# Designing a minibinder against a YCII-related domain protein

A tryptophan stands out on the target's binding surface, with methionines nearby and charged residues toward the edges. The target is a YCII-related domain-containing protein from the Terrabacteria group, and the binder is a helical miniprotein of 68 residues. All structures and binding outcomes here are computed predictions, not laboratory measurements.

Target sequence: MKYLLIMHMNPTVWESLTEEERNAIMSGHGPFMDAIRESGEFIGTTALADPSNSAVVRVRDGAPVVTDGPYLEAKEYLGGYYLVDVESRERALELAAMIPDAKVDGLGIEVRPVMFSAGTEM

Starting binder sequence: SLRRRIERLERRLPPGFADVDEEIAYVRENIAPGPVPRAHAAYVLGLMQGYRALLEREIARLRRELAQ

Here is the predicted structure of the unmutated complex.
Amino acid sequence: MKYLLIMHMNPTVWESLTEEERNAIMSGHGPFMDAIRESGEFIGTTALADPSNSAVVRVRDGAPVVTDGPYLEAKEYLGGYYLVDVESRERALELAAMIPDAKVDGLGIEVRPVMFSAGTEM
Amino acid sequence: SLRRRIERLERRLPPGFADVDEEIAYVRENIAPGPVPRAHAAYVLGLMQGYRALLEREIARLRRELAQ
């Protein structure tokens, strides 16, 4: 079963953290990746640029219309994710709890099941 | 072969930035010319360093196996 473990960036919360808390987050992803690689559950991870580097494309009257900025304006935004292959939903939740972000007040990991995926890098 | 596996992992190494300022400069030049918020860059740097360390350990392990 595949899940996305989604890290949401909240700049306000991030700026309010102590240096120790920020360092714990920054240094905690490596050990997490090691653990899920050793268990065979790690598929991949992706980190995105911030939403000021987004654009939205729509088609109006047969022509593309491009608007700078993110699709949704919100205080929190998609920063990145892990893609994992796990035996159960319960296991996906356990993995999410191991991500350092989940342990910080004001941050959290969104756990979303993958219904389908395909591509040249499976 | 062990040598081909090592080469594949080496091609996957993310950049080894010394700090957030190096990362921001790289991103602006190569990926996204707009602003790169420092908080976001710091977060991404931590993730990249973690993955880089994971690959470097695997490469070192395979090199030891190759050397016998």

The binder meets the target through its third helix and the preceding loop. Every replacement is in the binder. Each variant is compared with the parent sequence, the best design so far, and its replacements are carried forward only if it ranks better.

## The third helix and its entry loop

Problem: Binder Gly46 grazes target Met26, while Tyr51 rests against target Met33 and Phe42. Are Gly46→Val and Tyr51→Ile together likely to strengthen binding?

Solution: No, the pair is predicted to be neutral. The variant cannot be placed reliably on the target, so its contacts offer no explanation.

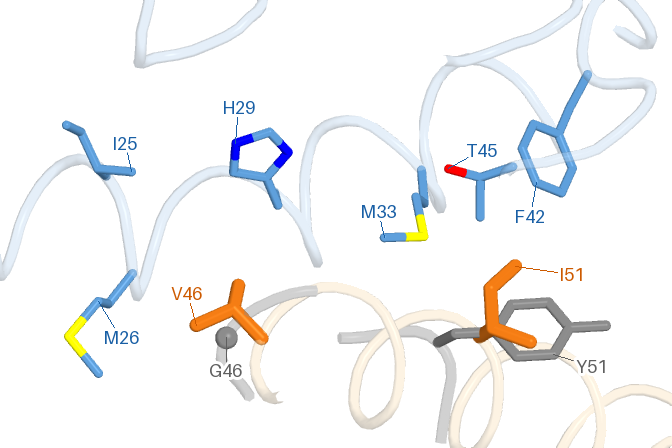
Tyr51→Ile and Gly46→Val, with old side chains in gray, new ones in orange, and target residues including Met26, Met33 and Phe42 in blue. Throughout, dashed lines are the polar contacts of just the one model drawn; some don't hold up in repeat predictions, and the text doesn't count them.

Problem: Binder Leu47 sits against target His29 and Tyr82, and Leu54 against target Met33 and Arg37. Should Leu47→Val with Leu54→Glu be considered a gain-of-binding variant?

Solution: No, it is predicted to lose binding. Its pose is uncertain, but both replacements remove nonpolar surface from the binding face, and either could be responsible.

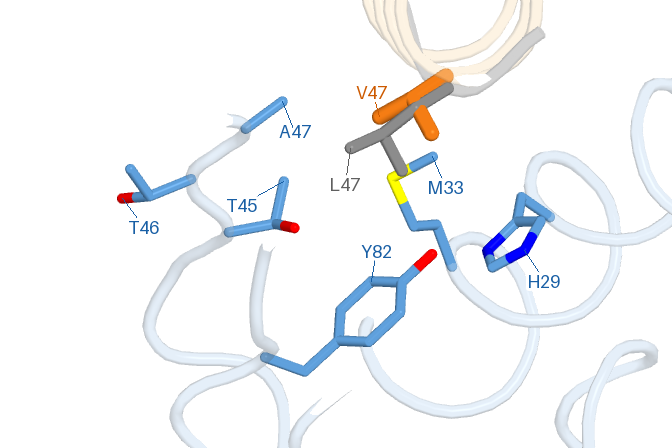
Leu47→Val, overlaid on the parent's pose, near target His29, Ala47 and Tyr82.

Problem: In the binder's loop, Val36 only brushes target Asp50. Does Val36→Arg reduce the binder's affinity?

Solution: No, predicted affinity stays about the same. Arginine could in principle pair with the aspartate, but no dependable pose supports such a salt bridge.

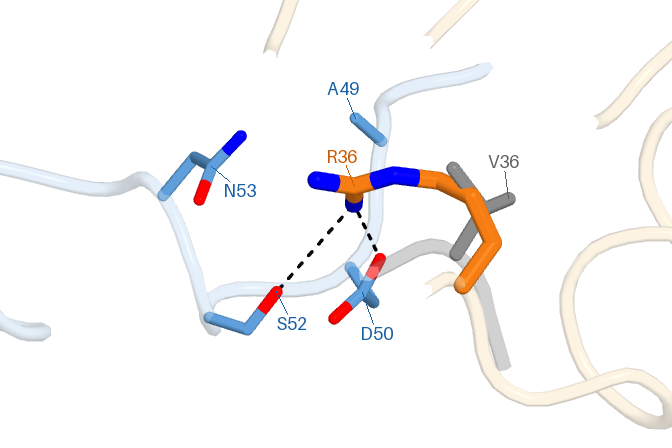
Val36→Arg near target Asp50, Ser52 and Asn53.

Problem: Binder Ala42 lies just within reach of target Met26. Does the Ala42→Ile variant gain or lose affinity?

Solution: Neither; computed affinity is essentially unchanged. Isoleucine meets target Trp14 and Met26, and binder Leu47 picks up target Met7. There appears to be room for a larger side chain, but little reward.

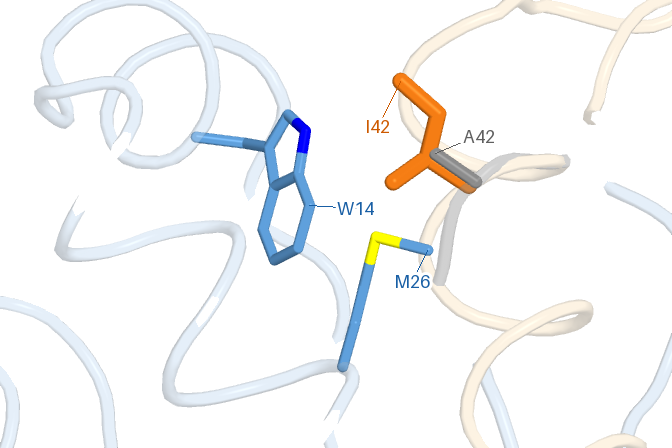
Ala42→Ile with target Trp14 and Met26.

Problem: Binder Gly46 makes slight contact with target Met26, as Gly50 does with target Gly30 and Met33. Do Gly46→Phe and Gly50→Val together improve binding?

Solution: No, they make predicted binding worse. No reliable pose emerges. The glycines may let the helix approach the target closely, and added bulk at either position could hold it away.

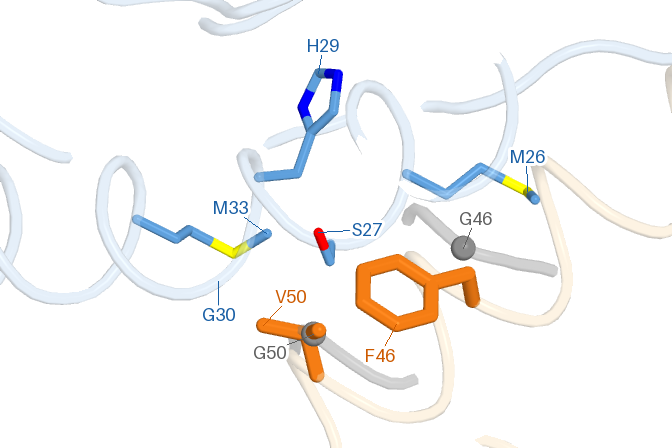
Gly46→Phe and Gly50→Val beside target Met26, Gly30 and Met33.

Problem: Binder Ala39 leans on target Trp14. Is Ala39→Val likely to strengthen binding?

Solution: No, the expected effect is neutral. Valine keeps Trp14 and adds target Pro11, while binder His40 gains a hydrogen bond to the backbone of target Asp50. The extra packing may be too peripheral to matter.

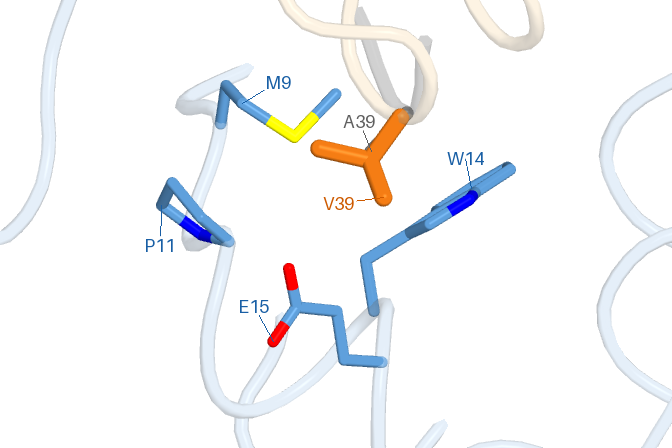
Ala39→Val near target Pro11 and Trp14.

## The middle and far end of the third helix

Problem: Binder Tyr51 contacts target Met33 and Phe42, and Arg57 forms a salt bridge with target Asp34. Should Tyr51→Leu with Arg57→Glu count as a gain-of-binding variant?

Solution: No, modelled binding is about the same. Leu51 keeps both partners and adds target Thr45, while Glu57 puts a like charge near Asp34. Binder Leu54 reaches target Phe42, and His40 bonds to the backbone of target Asp50. Added contacts may offset the lost salt bridge, though the effects cannot be separated.

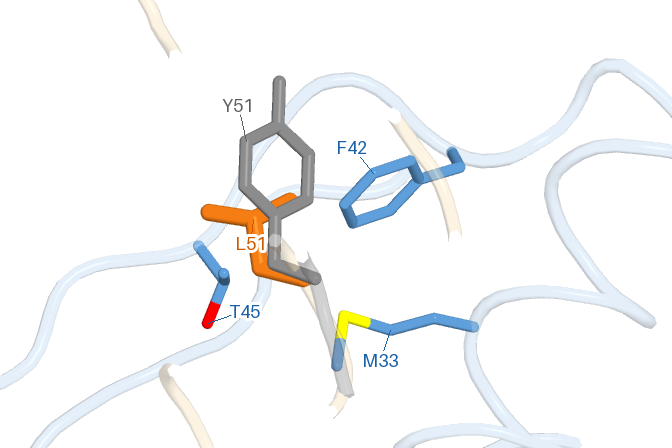
Tyr51→Leu with target Met33, Phe42 and Thr45.

Problem: Binder Leu47 nestles against target His29 and Tyr82. Does Leu47→Met reduce affinity?

Solution: No, it leaves predicted affinity roughly as it is. Methionine retains His29 and trades Tyr82 for target Met7 and Thr45, apparently an even exchange between similarly sized hydrophobic side chains.

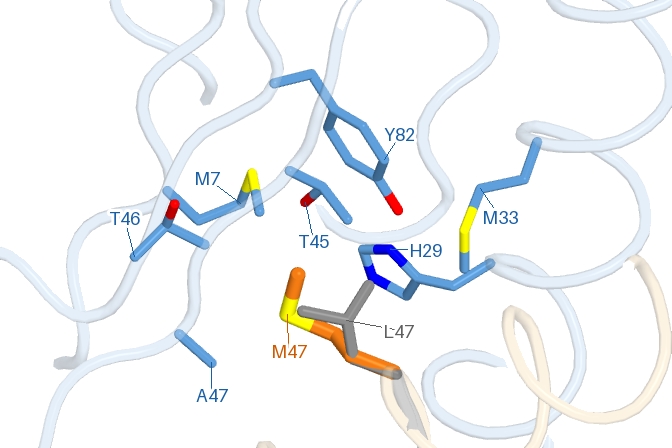
Leu47→Met among target Met7, His29, Thr45 and Tyr82.

Problem: Binder Glu58 lies along target Arg37 and forms a salt bridge with it. Does Glu58→Asp gain or lose affinity?

Solution: It gains predicted affinity and becomes the parent sequence. Aspartate keeps the salt bridge without the packing. Binder Leu54 now meets target Asp34, and His40 bonds to the backbone of target Asp50. The shorter side chain may let the helix settle differently, although that His40 bond also appears in neutral variants.

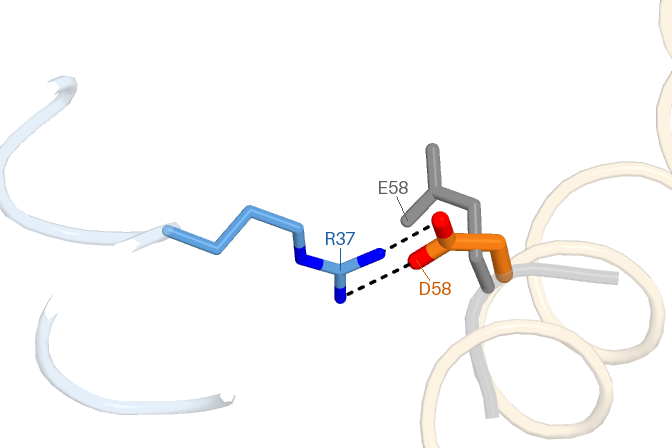
Glu58→Asp beside target Arg37.

## Around target Trp14, Met26 and Asn53

Problem: Binder Ala32 rests on target Asn53, and Gly46 skims target Met26. Do Ala32→Ser and Gly46→Arg together improve binding?

Solution: No, computed binding is worse, and the variant has no trustworthy pose. A long, charged arginine plausibly fits poorly beside the methionine, but the serine could also contribute.

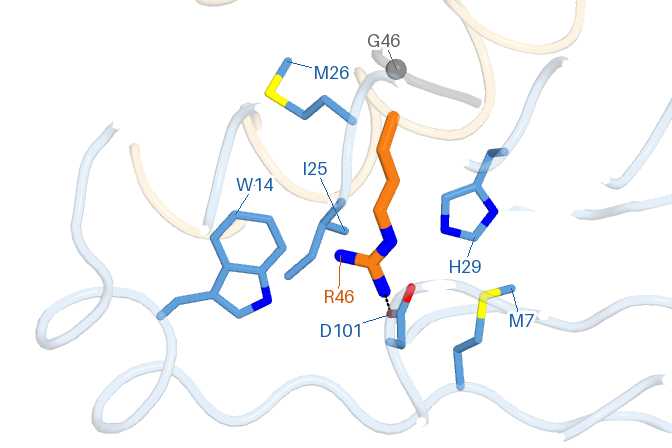
Gly46→Arg near target Ile25, Met26, His29 and Asp101.

Problem: Binder Tyr43 sits among target Met7, Trp14, Ile25 and Asp101, hydrogen bonding to the aspartate. Is Tyr43→Phe likely to strengthen binding?

Solution: Yes, stronger binding is predicted, and Phe43 joins the parent sequence. The ring keeps Met7 and Trp14 but exchanges Ile25 and Asp101 for target Met9, Gly79 and Gly80. Binder Leu45 gains target Met26 and Leu47 gains target Met7, while binder Ala39 leaves Trp14. Without its hydroxyl, the ring probably fits this largely nonpolar pocket well enough to outweigh the lost hydrogen bond.

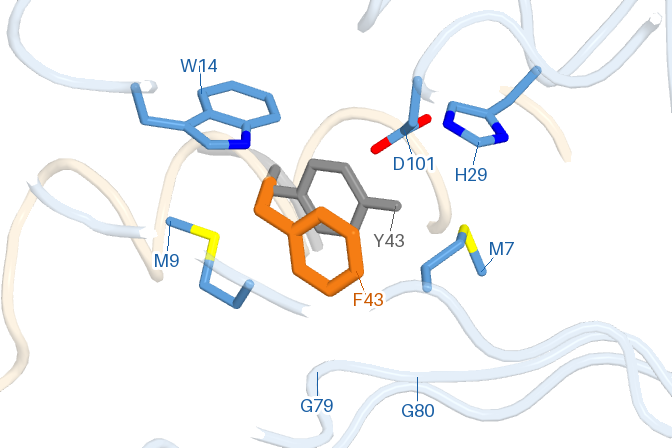
Tyr43→Phe among target Met7, Met9, Trp14, Gly79, Gly80 and Asp101.

Problem: In the parent sequence, Gly34 now has only glancing contact with target Asn53. Should Gly34→Gln be considered a gain-of-binding variant?

Solution: No, it is predicted to be neutral. Gln34 makes a backbone hydrogen bond to Asn53, and binder Val36, Ala42 and Leu47 gain target Asp50, Arg22 and Ala47, respectively. Binder Ala32 loses Asn53 and Tyr51 loses target Met33, so the changes may cancel.

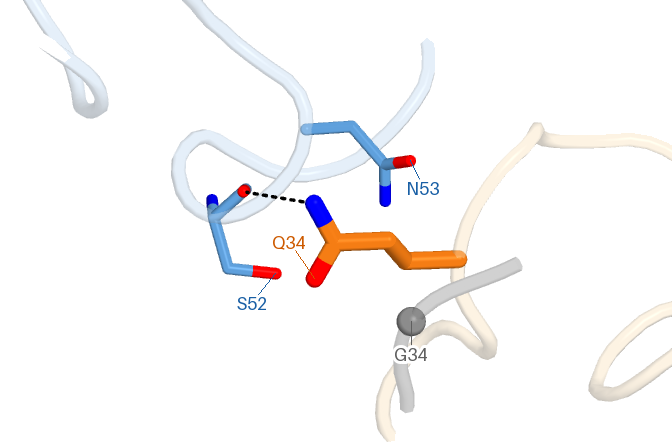
Gly34→Gln beside target Ser52 and Asn53.

Problem: Binder Gly46 scarcely reaches target Met26 and His29, while Leu54 lies against target Asp34 and Arg37. Do Gly46→Ser and Leu54→His together reduce affinity?

Solution: No, they raise predicted affinity, and both enter the parent sequence. Ser46 fits against target Ile25 and Met26. His54 contacts target Met33 and Arg37 and hydrogen bonds to Asp34, while binder Leu47 gains target Ala47. Serine may fill a narrow gap, and histidine may suit a patch that is partly nonpolar and partly charged, but neither can take the credit alone.

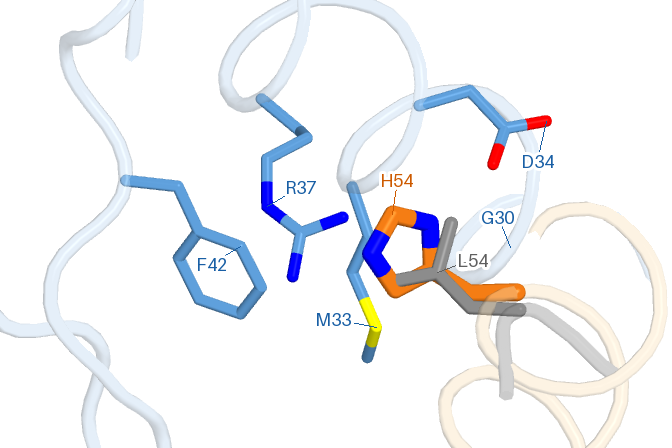
Leu54→His with target Met33, Asp34 and Arg37.

Problem: Binder Ala42 now rests against target Trp14. Does the Ala42→Leu variant gain or lose affinity?

Solution: Neither; expected affinity holds about level. Leucine keeps Trp14, and binder Pro33 gains target Ala49 and Asn53. However, binder Leu45 and Ser46 lose target Met26 and Ile25, respectively. As with isoleucine, extra bulk here seems to bring no net benefit.

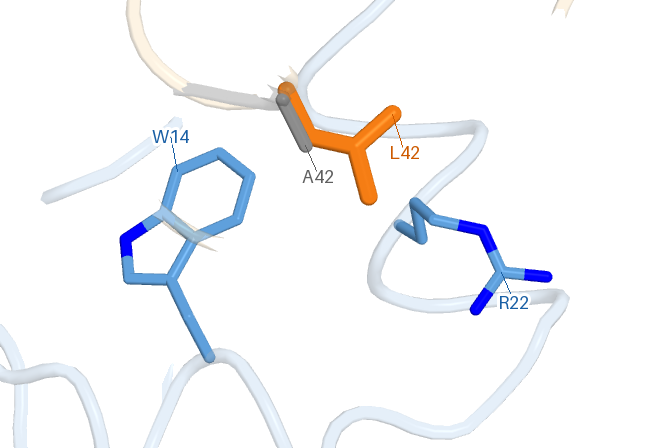
Ala42→Leu near target Trp14 and Arg22.

## The binding face and its supporting scaffold

Problem: Glu23, in the binder's second helix, has no consistent contact with the target. Does Glu23→Phe improve binding?

Solution: No, it makes predicted binding far worse. Phenylalanine has no lasting target contact either, so the interface does not explain the drop. Exchanging a charged residue for an aromatic one might disturb the binder's own fold.

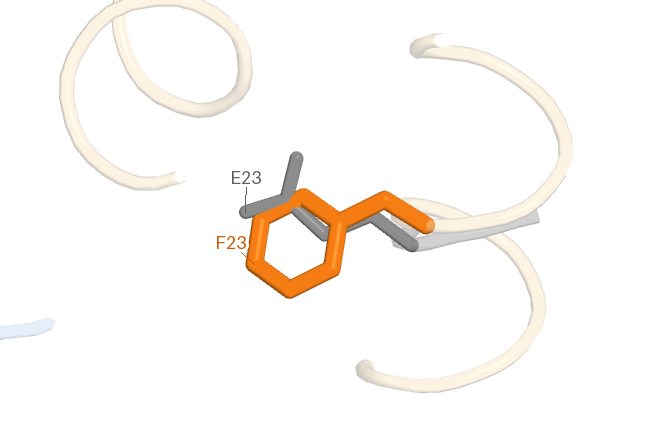
Glu23→Phe, with no target residue close enough to be drawn.

Problem: Binder Pro33 has no regular partner on the target, and Asp58 forms a salt bridge with target Arg37. Are Pro33→Thr and Asp58→Glu together likely to strengthen binding?

Solution: Yes, predicted binding improves, and this variant becomes the parent sequence. Thr33 settles against target Asn53, binder Gly34 gains a backbone hydrogen bond to it, and Glu58 keeps the salt bridge. Removing proline may free the loop to adjust. Since aspartate earlier outranks glutamate, the loop is a plausible source of the gain, but the threonine is not tested alone.

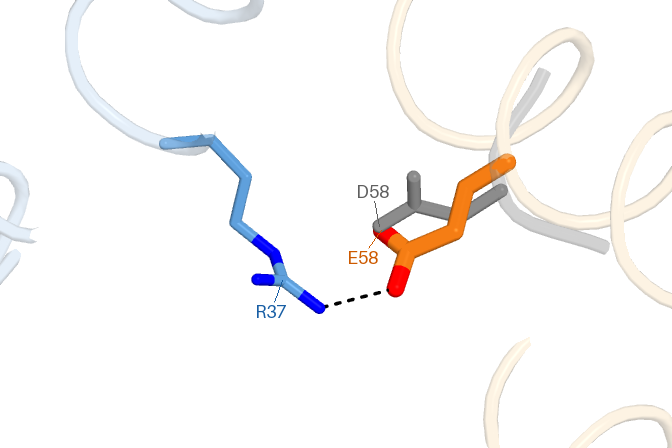
Asp58→Glu beside target Arg37.

Problem: Binder Leu45 touches target Met26, and Leu47 sits among target Met7, His29, Ala47 and Tyr82. Should Leu45→Ile with Leu47→Met be considered a gain-of-binding variant?

Solution: No, it is predicted to lose binding. Both positions keep their partners, and binder Pro35 adds a backbone hydrogen bond to target Ser52, so the contacts leave the loss unexplained. Isoleucine's branching near the backbone may suit the helix less well, though methionine, neutral in an earlier parent, could also matter here.

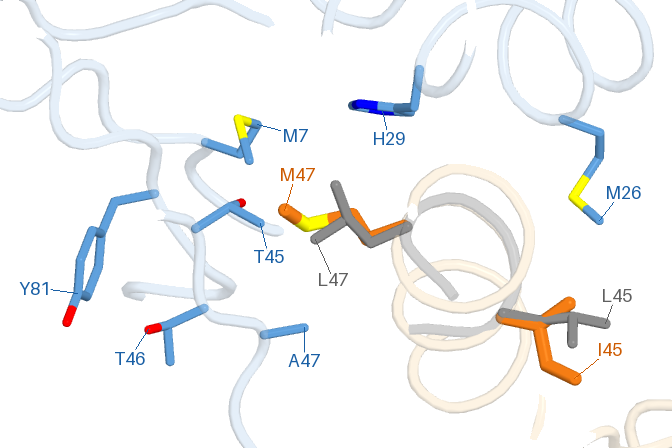
Leu47→Met and Leu45→Ile near target Met7, Met26, His29 and Ala47.

## The whole interface

The best design carries Pro33→Thr, Tyr43→Phe, Gly46→Ser and Leu54→His, with position 58 back at glutamate. Its predicted binding is far better than that of the starting binder, and its interface is modelled with confidence.

Final binder sequence: SLRRRIERLERRLPPGFADVDEEIAYVRENIATGPVPRAHAAFVLSLMQGYRAHLEREIARLRRELAQ

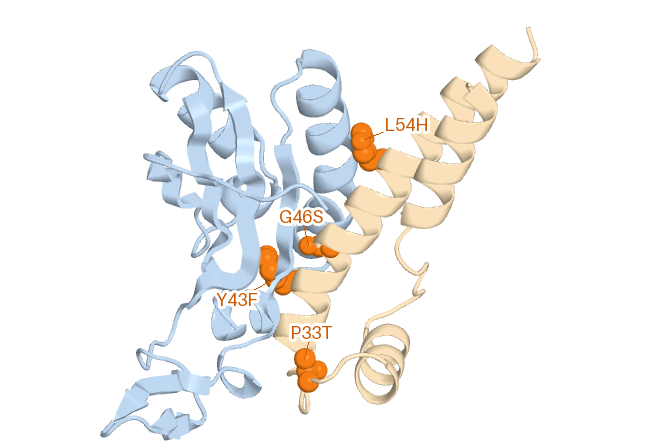
The final complex, with the target in pale blue, the binder in pale orange, and side chains that differ from the start as orange spheres.

The predictions favor a helix with a hydrophobic center. Binder position 43 prefers phenylalanine to tyrosine in the pocket lined by target Met7, Met9 and Trp14. Leucines serve at binder position 47, against target His29 and Tyr82, and at position 45, against target Met26. A small residue such as serine fits position 46.

Toward the ends, the favored contacts are more polar. Binder His54 and Arg57 engage target Asp34, and an acidic side chain at position 58 pairs with target Arg37. Binder His40 hydrogen bonds to target Tyr77 and the backbone of target Leu48 and Asp50, while binder Thr33 and Gly34 hold the loop against target Asn53.

The predictions give no reward for larger hydrophobic residues at binder positions 39 and 42. On the evidence of paired replacements only, they discourage phenylalanine or arginine at position 46, valine at 47 or 50, glutamate at 54, and Ile45 combined with Met47. They weigh most strongly against phenylalanine in place of binder Glu23, even though it lies outside the interface.